Notes on a designed minibinder for a cyclase family protein

The target is a cyclase family protein from the Terrabacteria group, and the sequence shown may be one domain of it.

Target sequence: MVFQMKKVVDLSLPLNNQTPIYPGDPEPNISVATTIDKEGYNLHYVHIGSQTGSHVDAPYHFSNLGQKIDESDLSLFIGIGVVIPVLDKGEQEEITLADVESYLEQLEPGKIVLFHTGWSQYANKEKYFRHPYVSIEVIDEMIRRGIRTFCIDCINIDITGGASFPAHDAIAEVNGIIAENLTNFAAINFTDPLICAFPLRIVGCDGSPVRAVAVEMFH

Starting sequence of the binder: MRSGDYEVRQVEDGGKRYLVIRDGDDYFIVQVRPYERRDGDTDDDLVDRAIDRFRENYDQYTVEPREKVEEAIRENPDSKLRRVRN

In silico complex, binder last:
């Protein structure tokens, strides 16, 4: 079989010194190290948090007993995506089983769920932190159907500023991963998108920034 | 696959409570979820709820490396072994 890529959609936020961060997380610092005029080549220092910008979480992020990002099965970071539009949700509104019910029959082991809230349009605004979130009932049901990789175009799959992280905890319990701060889900206008969100192999770490993409394969 | 009784120990780590569950040679780690507490639940009721969730959803859980589990148990020396039916 010979396959060709027909379209590649970038699902990643720009990563720069203004990239929105989870409150209290390290600020990005990307600076010039060398220039062609002085050293003969361009080089930058890139100082970022393990979860700055578009990123994946490892179970270790919320559990000292969880897998670290370099220990996670690579098959978690690639798979056929199921994009679930939940575009009518307002600030801090819960995404419920009723909201996702019609997509549940598509879910099977190895598929990647993408919650499309449209909230990435607010990435440079205060409203970005008052986003919709996914209920534990949805997470538990999708885990039951074999899903281990959950993507969202919000800064957080759980409510930001809350006292607990039920979705993170449930996903970590089954050694799943979460991709957050994604964008551009509306451009996934083709069936069976191949989602890729591979982490850097950062030894012992809680997560990694990624260049997340959706690929349309030509058959 | 599962057989026989489970051996269950509670461990605490990072302010969170987990169950280490042994089924034969296989180890599992299951979170005790404080947000599953119902009115009138004791701490034992909450642990039982986690055991029930594990039992009902056995195939969701990954077998954990023995060394990781044994380290977690060593760091919780007061944890008592409890046996529960499969």
């Amino acid at each position: 079989m010979v396959f060709q890529m027909k379209k590649v959609v970038d699902l990643s936020l720009p990563l720069n010194n203004q990239t929105p961060i989870y409150p209290g997380d390290p600020e990005p610092n990307i600076s010039v190290a060398t220039t062609i005029d002085k050293e003969g080549y361009n080089l930058h220092y890139v100082h970022i948090g393990s979860q700055t910008g578009s990123h994946v979480d490892a179970p270790y992020h919320f559990s000292n007993l969880g897998q670290k990002i370099d220990e996670s099965d690579l098959s978690l970071f690639i798979g056929i995506g199921v994009v679930i539009p939940v575009l009518d949700k307002g600030e801090q509104e819960e995404i419920t089983l009723a909201d996702v019910e019609s997509y549940l029959e598509q879910l099977e082991p190895g598929k990647i769920v993408l919650f499309h809230t449209g909230w990435s349009q607010y990435a440079n605004k205060e409203k970005y932190f008052r986003h919709p979130y996914v209920s534990i009932e949805v997470i538990d049901e999708m885990i039951r159907r074999g899903i281990r990789t959950f993507c969202i175009d919000c800064i957080n799959i759980d409510i930001t500023g809350g006292a607990s992280f039920p979705a993170h905890d449930a996903i970590a319990e089954v050694n799943g991963i979460i991709a957050e701060n994604l964008t551009n889900f509306a451009a996934i206008n083709f069936t069976d998108p191949l989602i890729c969100a591979f982490p850097l192999r950062i030894v012992g770490c809680d997560g990694s920034p990624v260049r997340a993409v959706a690929v349309e394969m030509f058959h | 696959m599962r057989s026989g009784d489970y051996e269950v120990r509670q461990v605490e780590d990072g302010g969170k409570r987990y169950l280490v569950i042994r089924d034969g040679d296989d180890y599992f780690i299951v979170q005790v979820r404080p947000y599953e507490r119902r009115d009138g639940d004791t701490d034992d009721d909450l642990v039982d709820r986690a055991i029930d969730r594990f039992r009902e959803n056995y195939d969701q859980y990954t077998v954990e490396p023995r060394e990781k589990v044994e380290e977690a148990i060593r760091e919780n020396p007061d944890s008592k072994l409890r046996r529960v039916r499969n």

The structures and the direction of every change in binding described here were computed, and none has been confirmed by measurement.

The first trial carried two mutations, R to K at position 33 and R to T at position 53. The binder's R33, in a loop, formed salt bridges with the target's D140 and E173. The binder's R53, on its first helix, formed another with E173. The R33K, R53T variant showed far poorer predicted binding, so the parent sequence stayed as it was. Neither new side chain could be placed with confidence. T53 has no charge to offer E173, which probably hurt, but K33 kept its positive charge, and the trial cannot divide the loss between the two positions.

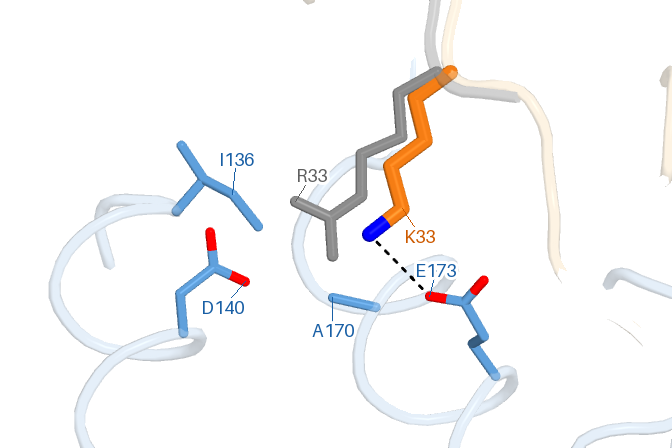
Close-up of R to K at position 33, with the old side chain in gray, the new one in orange and the target's I136, D140, A170 and E173 in blue. Throughout, dashed lines are the polar contacts of just the one model drawn; some don't hold up in repeat predictions, and the text doesn't count them.

The second trial was Y to H at position 61, a loop residue of the binder whose ring rested against the target's E173. As a result of Y61H, predicted affinity held about level, and the parent sequence was kept. H61 still lay against E173, and the neighboring Q60 of the binder gained a contact with the target's R144. Both side chains are aromatic rings with some polar character, which may be why one could stand in for the other.

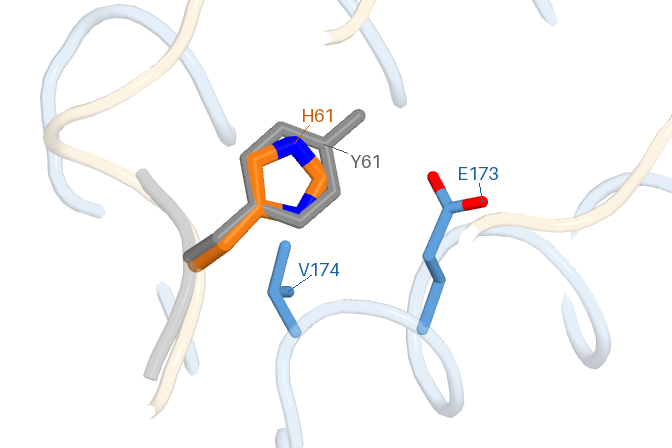
Close-up of Y to H at position 61, with the target's E173 and V174.

The third trial combined three mutations: Y to E at position 18, Y to D at position 35 and R to D at position 53. Y18, on the binder's second strand, hydrogen-bonded to the target's S63 and packed against its L65. Y35, in a loop, packed against the target's I136 and P166, and R53 held its salt bridge with E173. The verdict on Y18E, Y35D, R53D was strongly reduced predicted binding, and the parent sequence was unchanged. None of the three new side chains had a reliable position. All three mutations added negative charge, and D53 would face the target's negative E173, so repulsion probably contributed, though the share of each mutation is unknown.

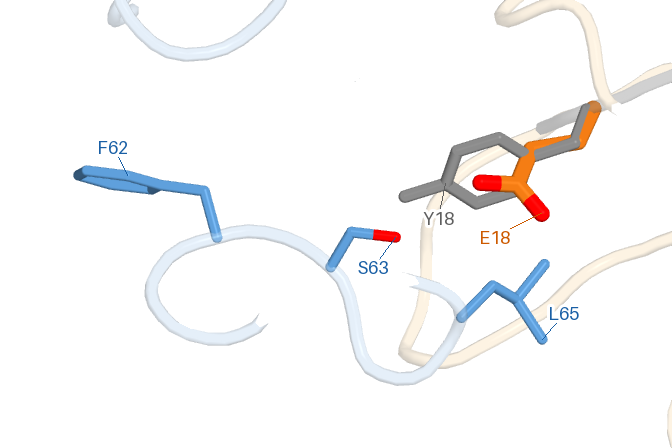
Close-up of Y to E at position 18, with the variant laid onto the earlier design's pose, near the target's F62, S63 and L65.

The fourth trial paired Q to F at position 60 with T to Q at position 62. Q60, on the binder's first helix, packed against the target's I143, while its backbone hydrogen-bonded to the target's R148. T62, in the loop that follows, made only slight contact with the target's N175. The Q60F, T62Q variant showed poorer predicted binding, and neither mutation was carried forward. The model gave no dependable placement for F60 or Q62. Both new side chains are larger than the old ones, so crowding is a possible reason, but the two effects were not separated.

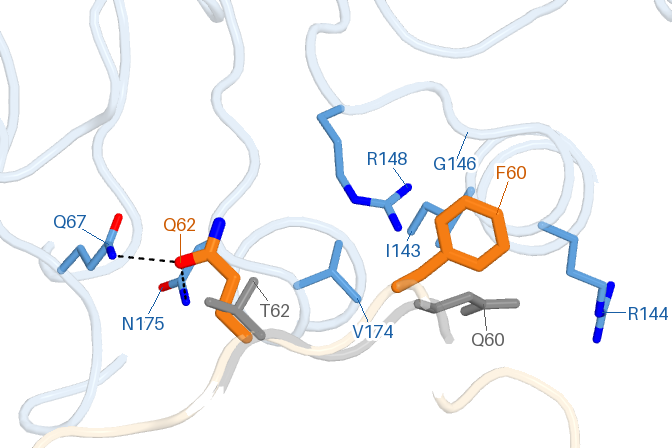
Close-up of Q to F at position 60 and T to Q at position 62, with the target's I143, R144, R148, V174 and N175 among the residues drawn.

The fifth trial was V to A at position 69, on the binder's second helix, where the valine had no lasting contact with the target. As a result of V69A, predicted affinity held, and the parent sequence stayed in place. A69 did not touch the target either. A small trim away from the interface would be expected to matter little.

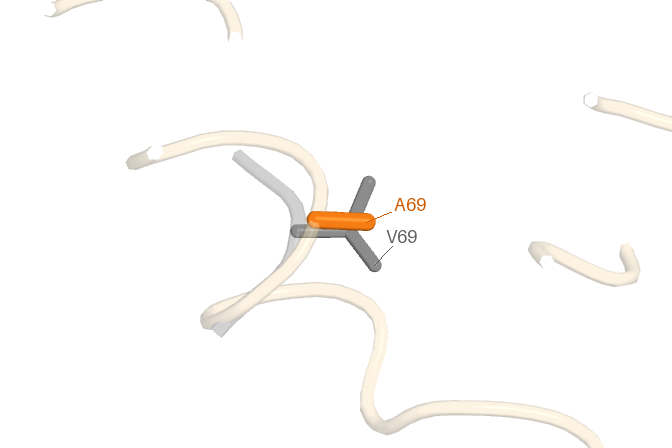
Close-up of V to A at position 69, where no target residue is close enough to be drawn.

The sixth trial was K to Y at position 16, on the binder's second strand. K16 did two jobs: its side chain hydrogen-bonded to the backbone of the target's F62 and formed a salt bridge with the target's D169. The verdict on K16Y was greatly reduced predicted binding, and the lysine stayed. Y16 could not be positioned with confidence. Tyrosine is neutral at ordinary pH, so the likely cost was the positive charge that had answered D169.

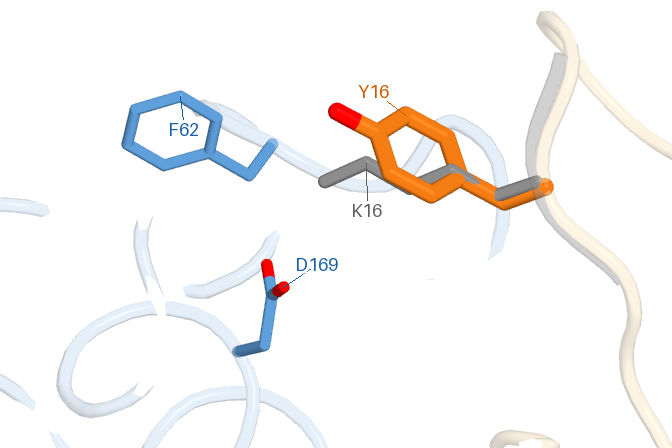
Close-up of K to Y at position 16, with the target's F62 and D169.

The seventh trial returned to position 33 with a single mutation, R to Q. In the parent sequence R33 still bridged the target's D140 and E173. The R33Q variant showed far poorer predicted binding, and the arginine was retained. Q33 had no trustworthy pose. Glutamine is polar but uncharged, so it cannot form a salt bridge with either acid, and this probably explains much of the loss.

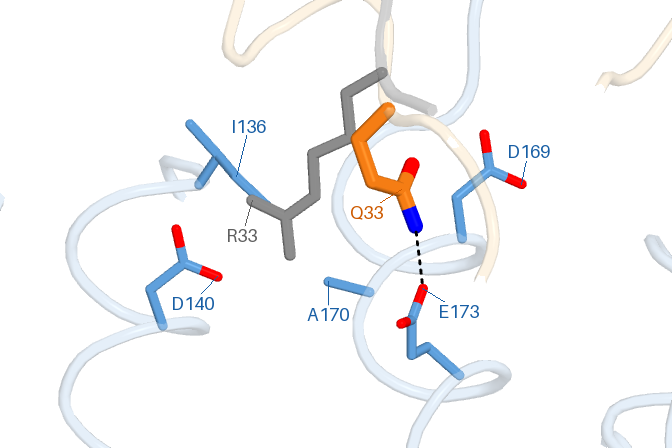
Close-up of R to Q at position 33, with the target's D140 and E173 among the residues drawn.

The eighth trial joined V to I at position 11 with Q to L at position 31. V11, on the binder's first strand, made slight contact with the target's L65. Q31, on the third strand, hydrogen-bonded to the target's D169 through its side chain and packed against it, while its backbone hydrogen-bonded to E173. As a result of V11I, Q31L, predicted affinity increased, and both mutations entered the parent sequence. I11 touched L65 as lightly as before. L31 lost the side-chain hydrogen bond but kept the packing and the backbone bond. The side-chain bond may therefore have been worth little, although the trial does not show which mutation brought the gain.

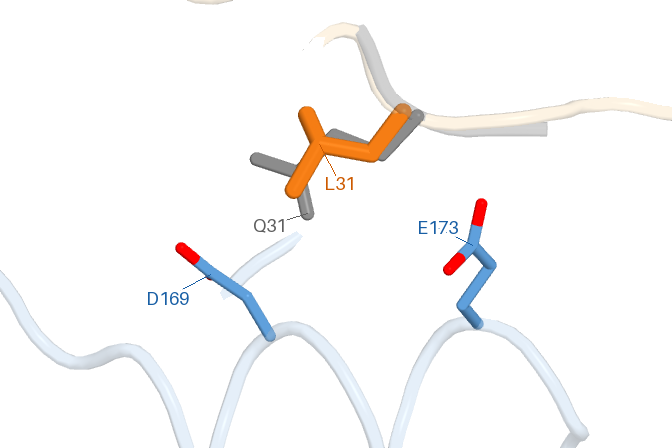
Close-up of Q to L at position 31, with the target's D169 and E173.

The ninth trial was Y to F at position 35, which removes only the ring's hydroxyl group. In the new parent sequence, the loop residue Y35 packed against the target's P166. The verdict on Y35F was improved predicted binding, and F35 was carried forward. F35 packed against both I136 and P166, while the binder's E36 now sat near the target's D140, a pairing of like charges. The likely reason for the gain is that a fully nonpolar ring suits these two nonpolar neighbors.

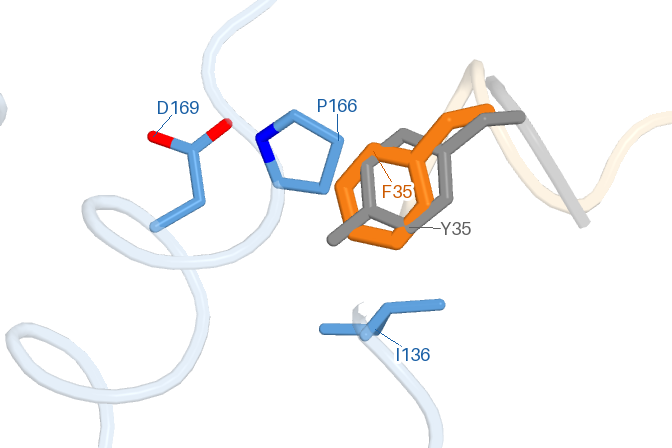
Close-up of Y to F at position 35, with the target's I136, P166 and D169.

The tenth trial made three mutations: D to K at position 13, Y to K at position 18 and L to V at position 31. D13, on the binder's first strand, hydrogen-bonded to the target's N64 and packed against it. Y18 bonded to S63 and packed against L65, and L31 packed against D169 with its backbone bonded to E173. The D13K, Y18K, L31V variant showed far poorer predicted binding, and the parent sequence was kept. None of the new side chains could be placed reliably. K18 lacks the aromatic ring that had packed against L65, a plausible part of the loss, but the three mutations cannot be told apart.

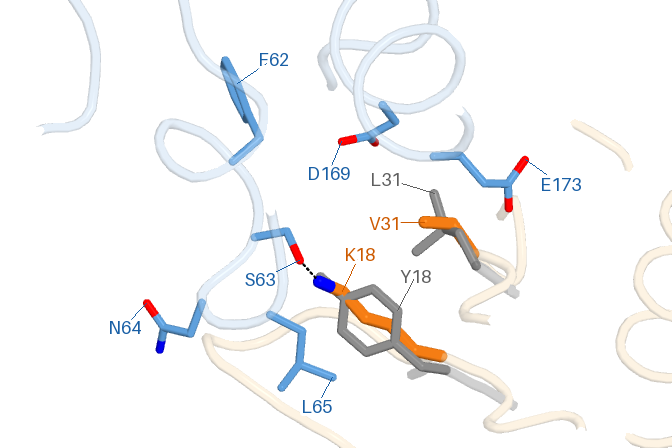
Close-up of Y to K at position 18 and L to V at position 31, with the target's S63, N64, L65, D169 and E173 among the residues drawn.

The eleventh trial was D to S at position 13, where the aspartate still held its contacts with the target's N64. As a result of D13S, predicted affinity held about level, and the parent sequence was not altered. S13 gave up the hydrogen bond to N64 and packed against L65 instead. The bond to N64 apparently contributed little overall.

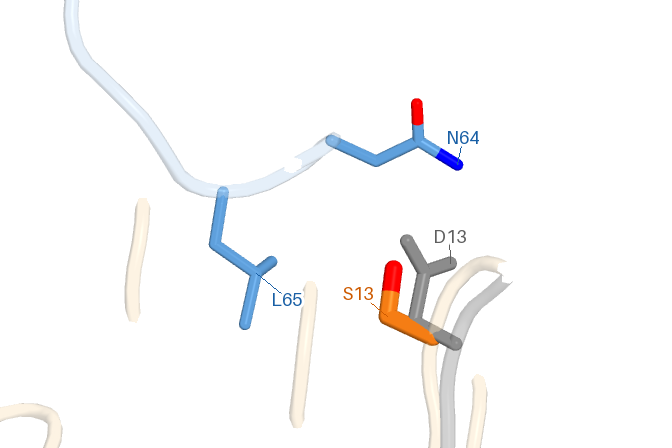
Close-up of D to S at position 13, with the target's N64 and L65.

The twelfth trial combined K to L at position 16 with Y to E at position 18. K16 held the backbone of F62 and the acid D169, and Y18 held S63 and L65. The verdict on K16L, Y18E was severely reduced predicted binding, and both old residues stayed. L16 had no lasting contact with the target. E18 hydrogen-bonded to S63 and to the backbone of N64 and L65, and it packed against all three residues. The binder's R17 took over the bonds to F62 and D169, and its E64 gained a hydrogen bond to N175, while its K68 stopped packing against L65. With so many contacts kept or replaced, the model's contacts do not account for so large a drop.

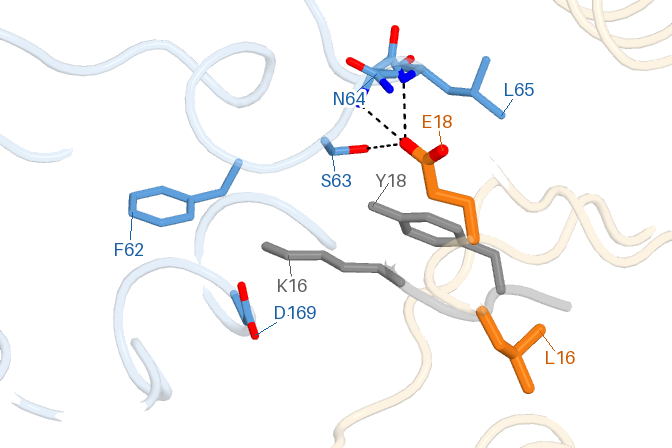
Close-up of K to L at position 16 and Y to E at position 18, with the target's F62, S63, N64, L65 and D169.

The thirteenth trial brought together I to K at position 29, V to A at position 30 and A to S at position 72. I29, on the binder's third strand, packed against the target's L65. Its neighbor V30 only grazed E173, and A72, on the second helix, only grazed L65. The I29K, V30A, A72S variant showed far poorer predicted binding, and none of the mutations was kept. All three new residues still touched the same target residues. Elsewhere, however, the binder's Y18 no longer packed against L65, and R53 lost its salt bridge with E173. A charged lysine beside the nonpolar L65 is a likely problem, though the mutations were not tested singly.

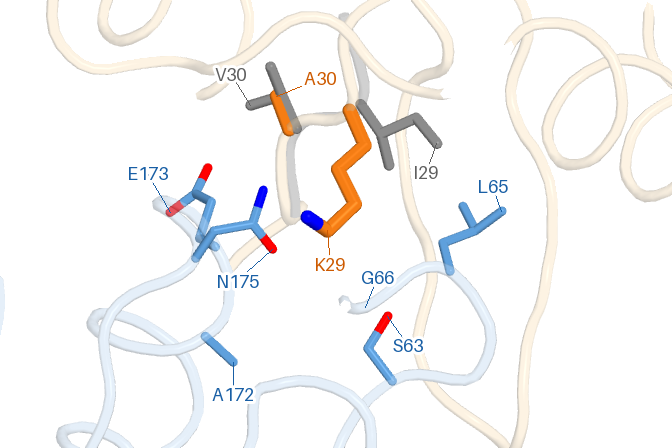
Close-up of I to K at position 29 and V to A at position 30, with the target's L65 and E173 among the residues drawn.

The fourteenth trial combined Q to V at position 10, E to Y at position 64 and V to A at position 69. Q10, on the binder's first strand, and V69 had no lasting contact with the target, while the loop residue E64 made slight contact with N175. As a result of Q10V, E64Y, V69A, predicted affinity increased, and all three mutations joined the parent sequence. Y64 hydrogen-bonded to the backbone of the target's L65 and packed against its side chain. The binder's K68 left L65 for a salt bridge with the target's E71, and I29 no longer packed against L65. The aromatic Y64 is the likeliest source of the gain, since positions 10 and 69 still touched nothing, but it was not tested alone.

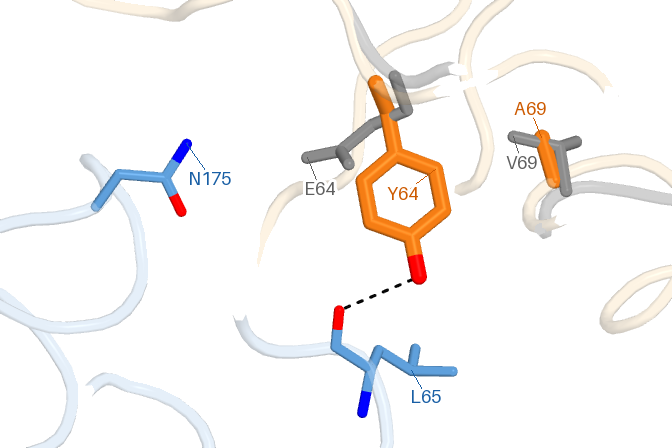
Close-up of E to Y at position 64 and V to A at position 69, with the target's L65 and N175.

The fifteenth trial paired M to S at position 1 with D to S at position 13. M1, in a loop, had no lasting contact with the target, and D13 still bonded to N64. The verdict on M1S, D13S was unchanged predicted binding, and the parent sequence stood. S1 made no contact, and S13 again packed against L65. The binder's I29 regained its packing on L65, and Y61 gained a hydrogen bond to E173, yet these additions brought no clear benefit.

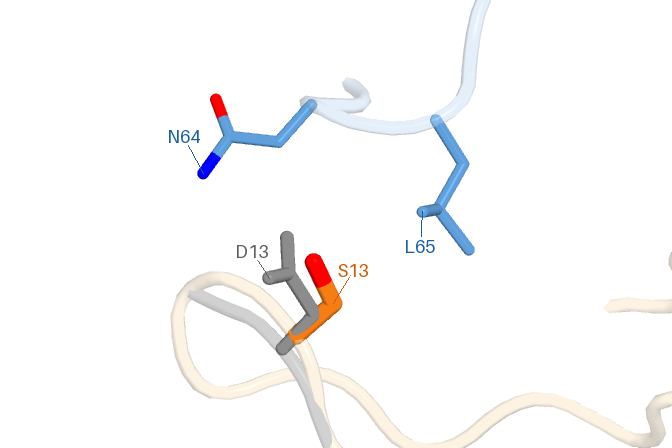
Close-up of D to S at position 13 in the variant that also carries M to S at position 1, with the target's N64 and L65.

The sixteenth trial used the same two mutations, M to S at position 1 and D to S at position 13, and added D to N at position 5. D5, on the binder's first strand, had no lasting contact with the target. The M1S, D5N, D13S variant showed unchanged predicted binding, and the parent sequence was retained. N5 also made no contact, S13 packed against L65, and I29 did so as well. Removing a charge this far from any target contact would be expected to do little.

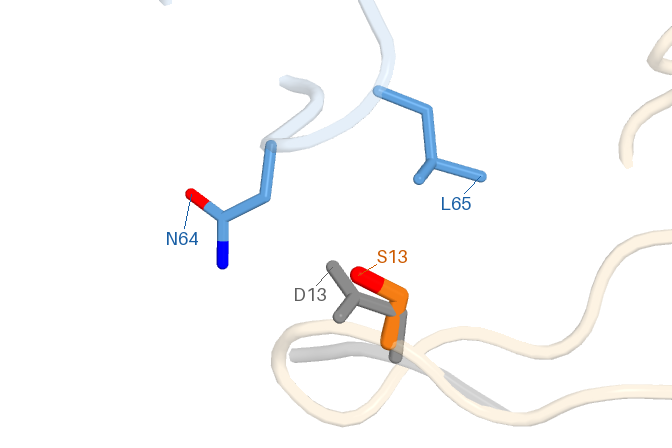
Close-up of D to S at position 13 in the variant that also carries M1S and D5N, with the target's N64 and L65.

The seventeenth trial combined Y to H at position 18 with K to R at position 68. Y18 bonded to S63 and packed against L65, and K68, on the binder's second helix, formed a salt bridge with E71. As a result of Y18H, K68R, predicted affinity decreased, and neither mutation was adopted. H18 kept the packing on L65 but lost the hydrogen bond to S63. R68 kept the salt bridge and added a hydrogen bond to the backbone of L65. The lost bond at position 18 is the likelier cause, because position 68 gave up no contact.

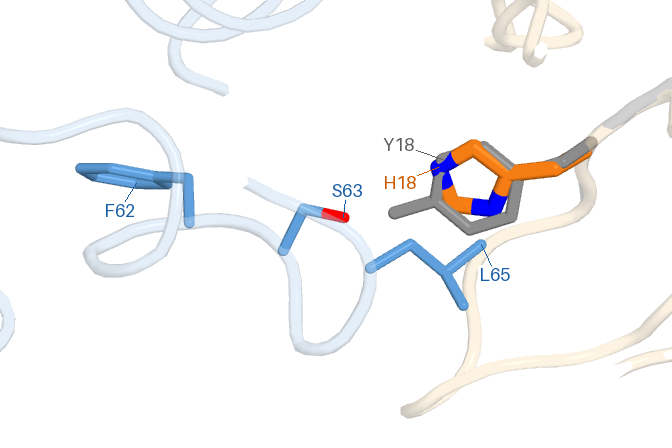
Close-up of Y to H at position 18, with the target's F62, S63 and L65.

The best design overall was therefore the parent sequence set in the fourteenth trial, which differs from the start by Q10V, V11I, Q31L, Y35F, E64Y and V69A. It was predicted to bind far better than the starting sequence.

Final sequence of the binder: MRSGDYEVRVIEDGGKRYLVIRDGDDYFIVLVRPFERRDGDTDDDLVDRAIDRFRENYDQYTVYPREKAEEAIRENPDSKLRRVRN

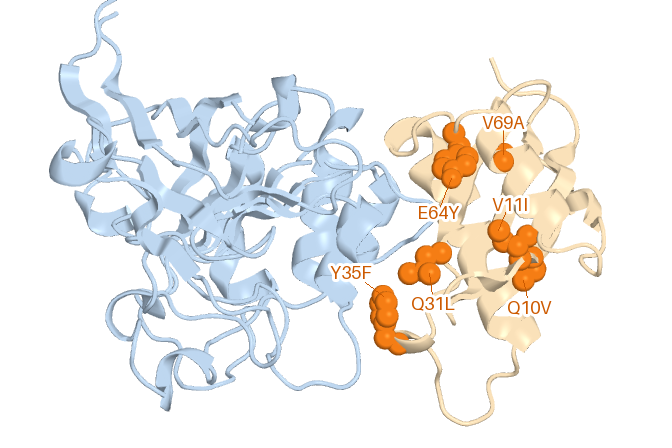
The whole final complex, with the target in pale blue, the binder in pale orange and the side chains that differ from the start as orange spheres.

What does this target want from a binder? The predictions favor positive charge opposite its acidic residues. K16 serves D169, and replacing it, alone with tyrosine or with leucine in a pair, came with a large predicted loss. R33 serves D140 and E173, and glutamine alone was costly there. Lysine at 33 was tried only alongside the loss of R53, so it remains an open question. R53 also serves E173, but it was replaced only in combinations, so its own weight is uncertain.

The nonpolar patches favor nonpolar or aromatic side chains. Phenylalanine at position 35 suits I136 and P166. Tyrosine at position 18 suits S63 and L65, and every variant that replaced it was predicted to be worse, though always with other mutations present. Tyrosine at position 64 probably helps at L65, and leucine at position 31 appears to suit the surface by D169 and E173, but each arrived with companions.

Some positions are forgiving. Serine can replace D13, and histidine can replace Y61, with little predicted change. Positions 1, 5 and 69 lie away from the contacts and tolerated the mutations tried there.

The predictions advise against removing the positive charge at positions 16 and 33. They also counsel caution, because the evidence comes only from combinations, about an acid at position 18, 35 or 53, a lysine at position 29, and larger side chains at positions 60 and 62.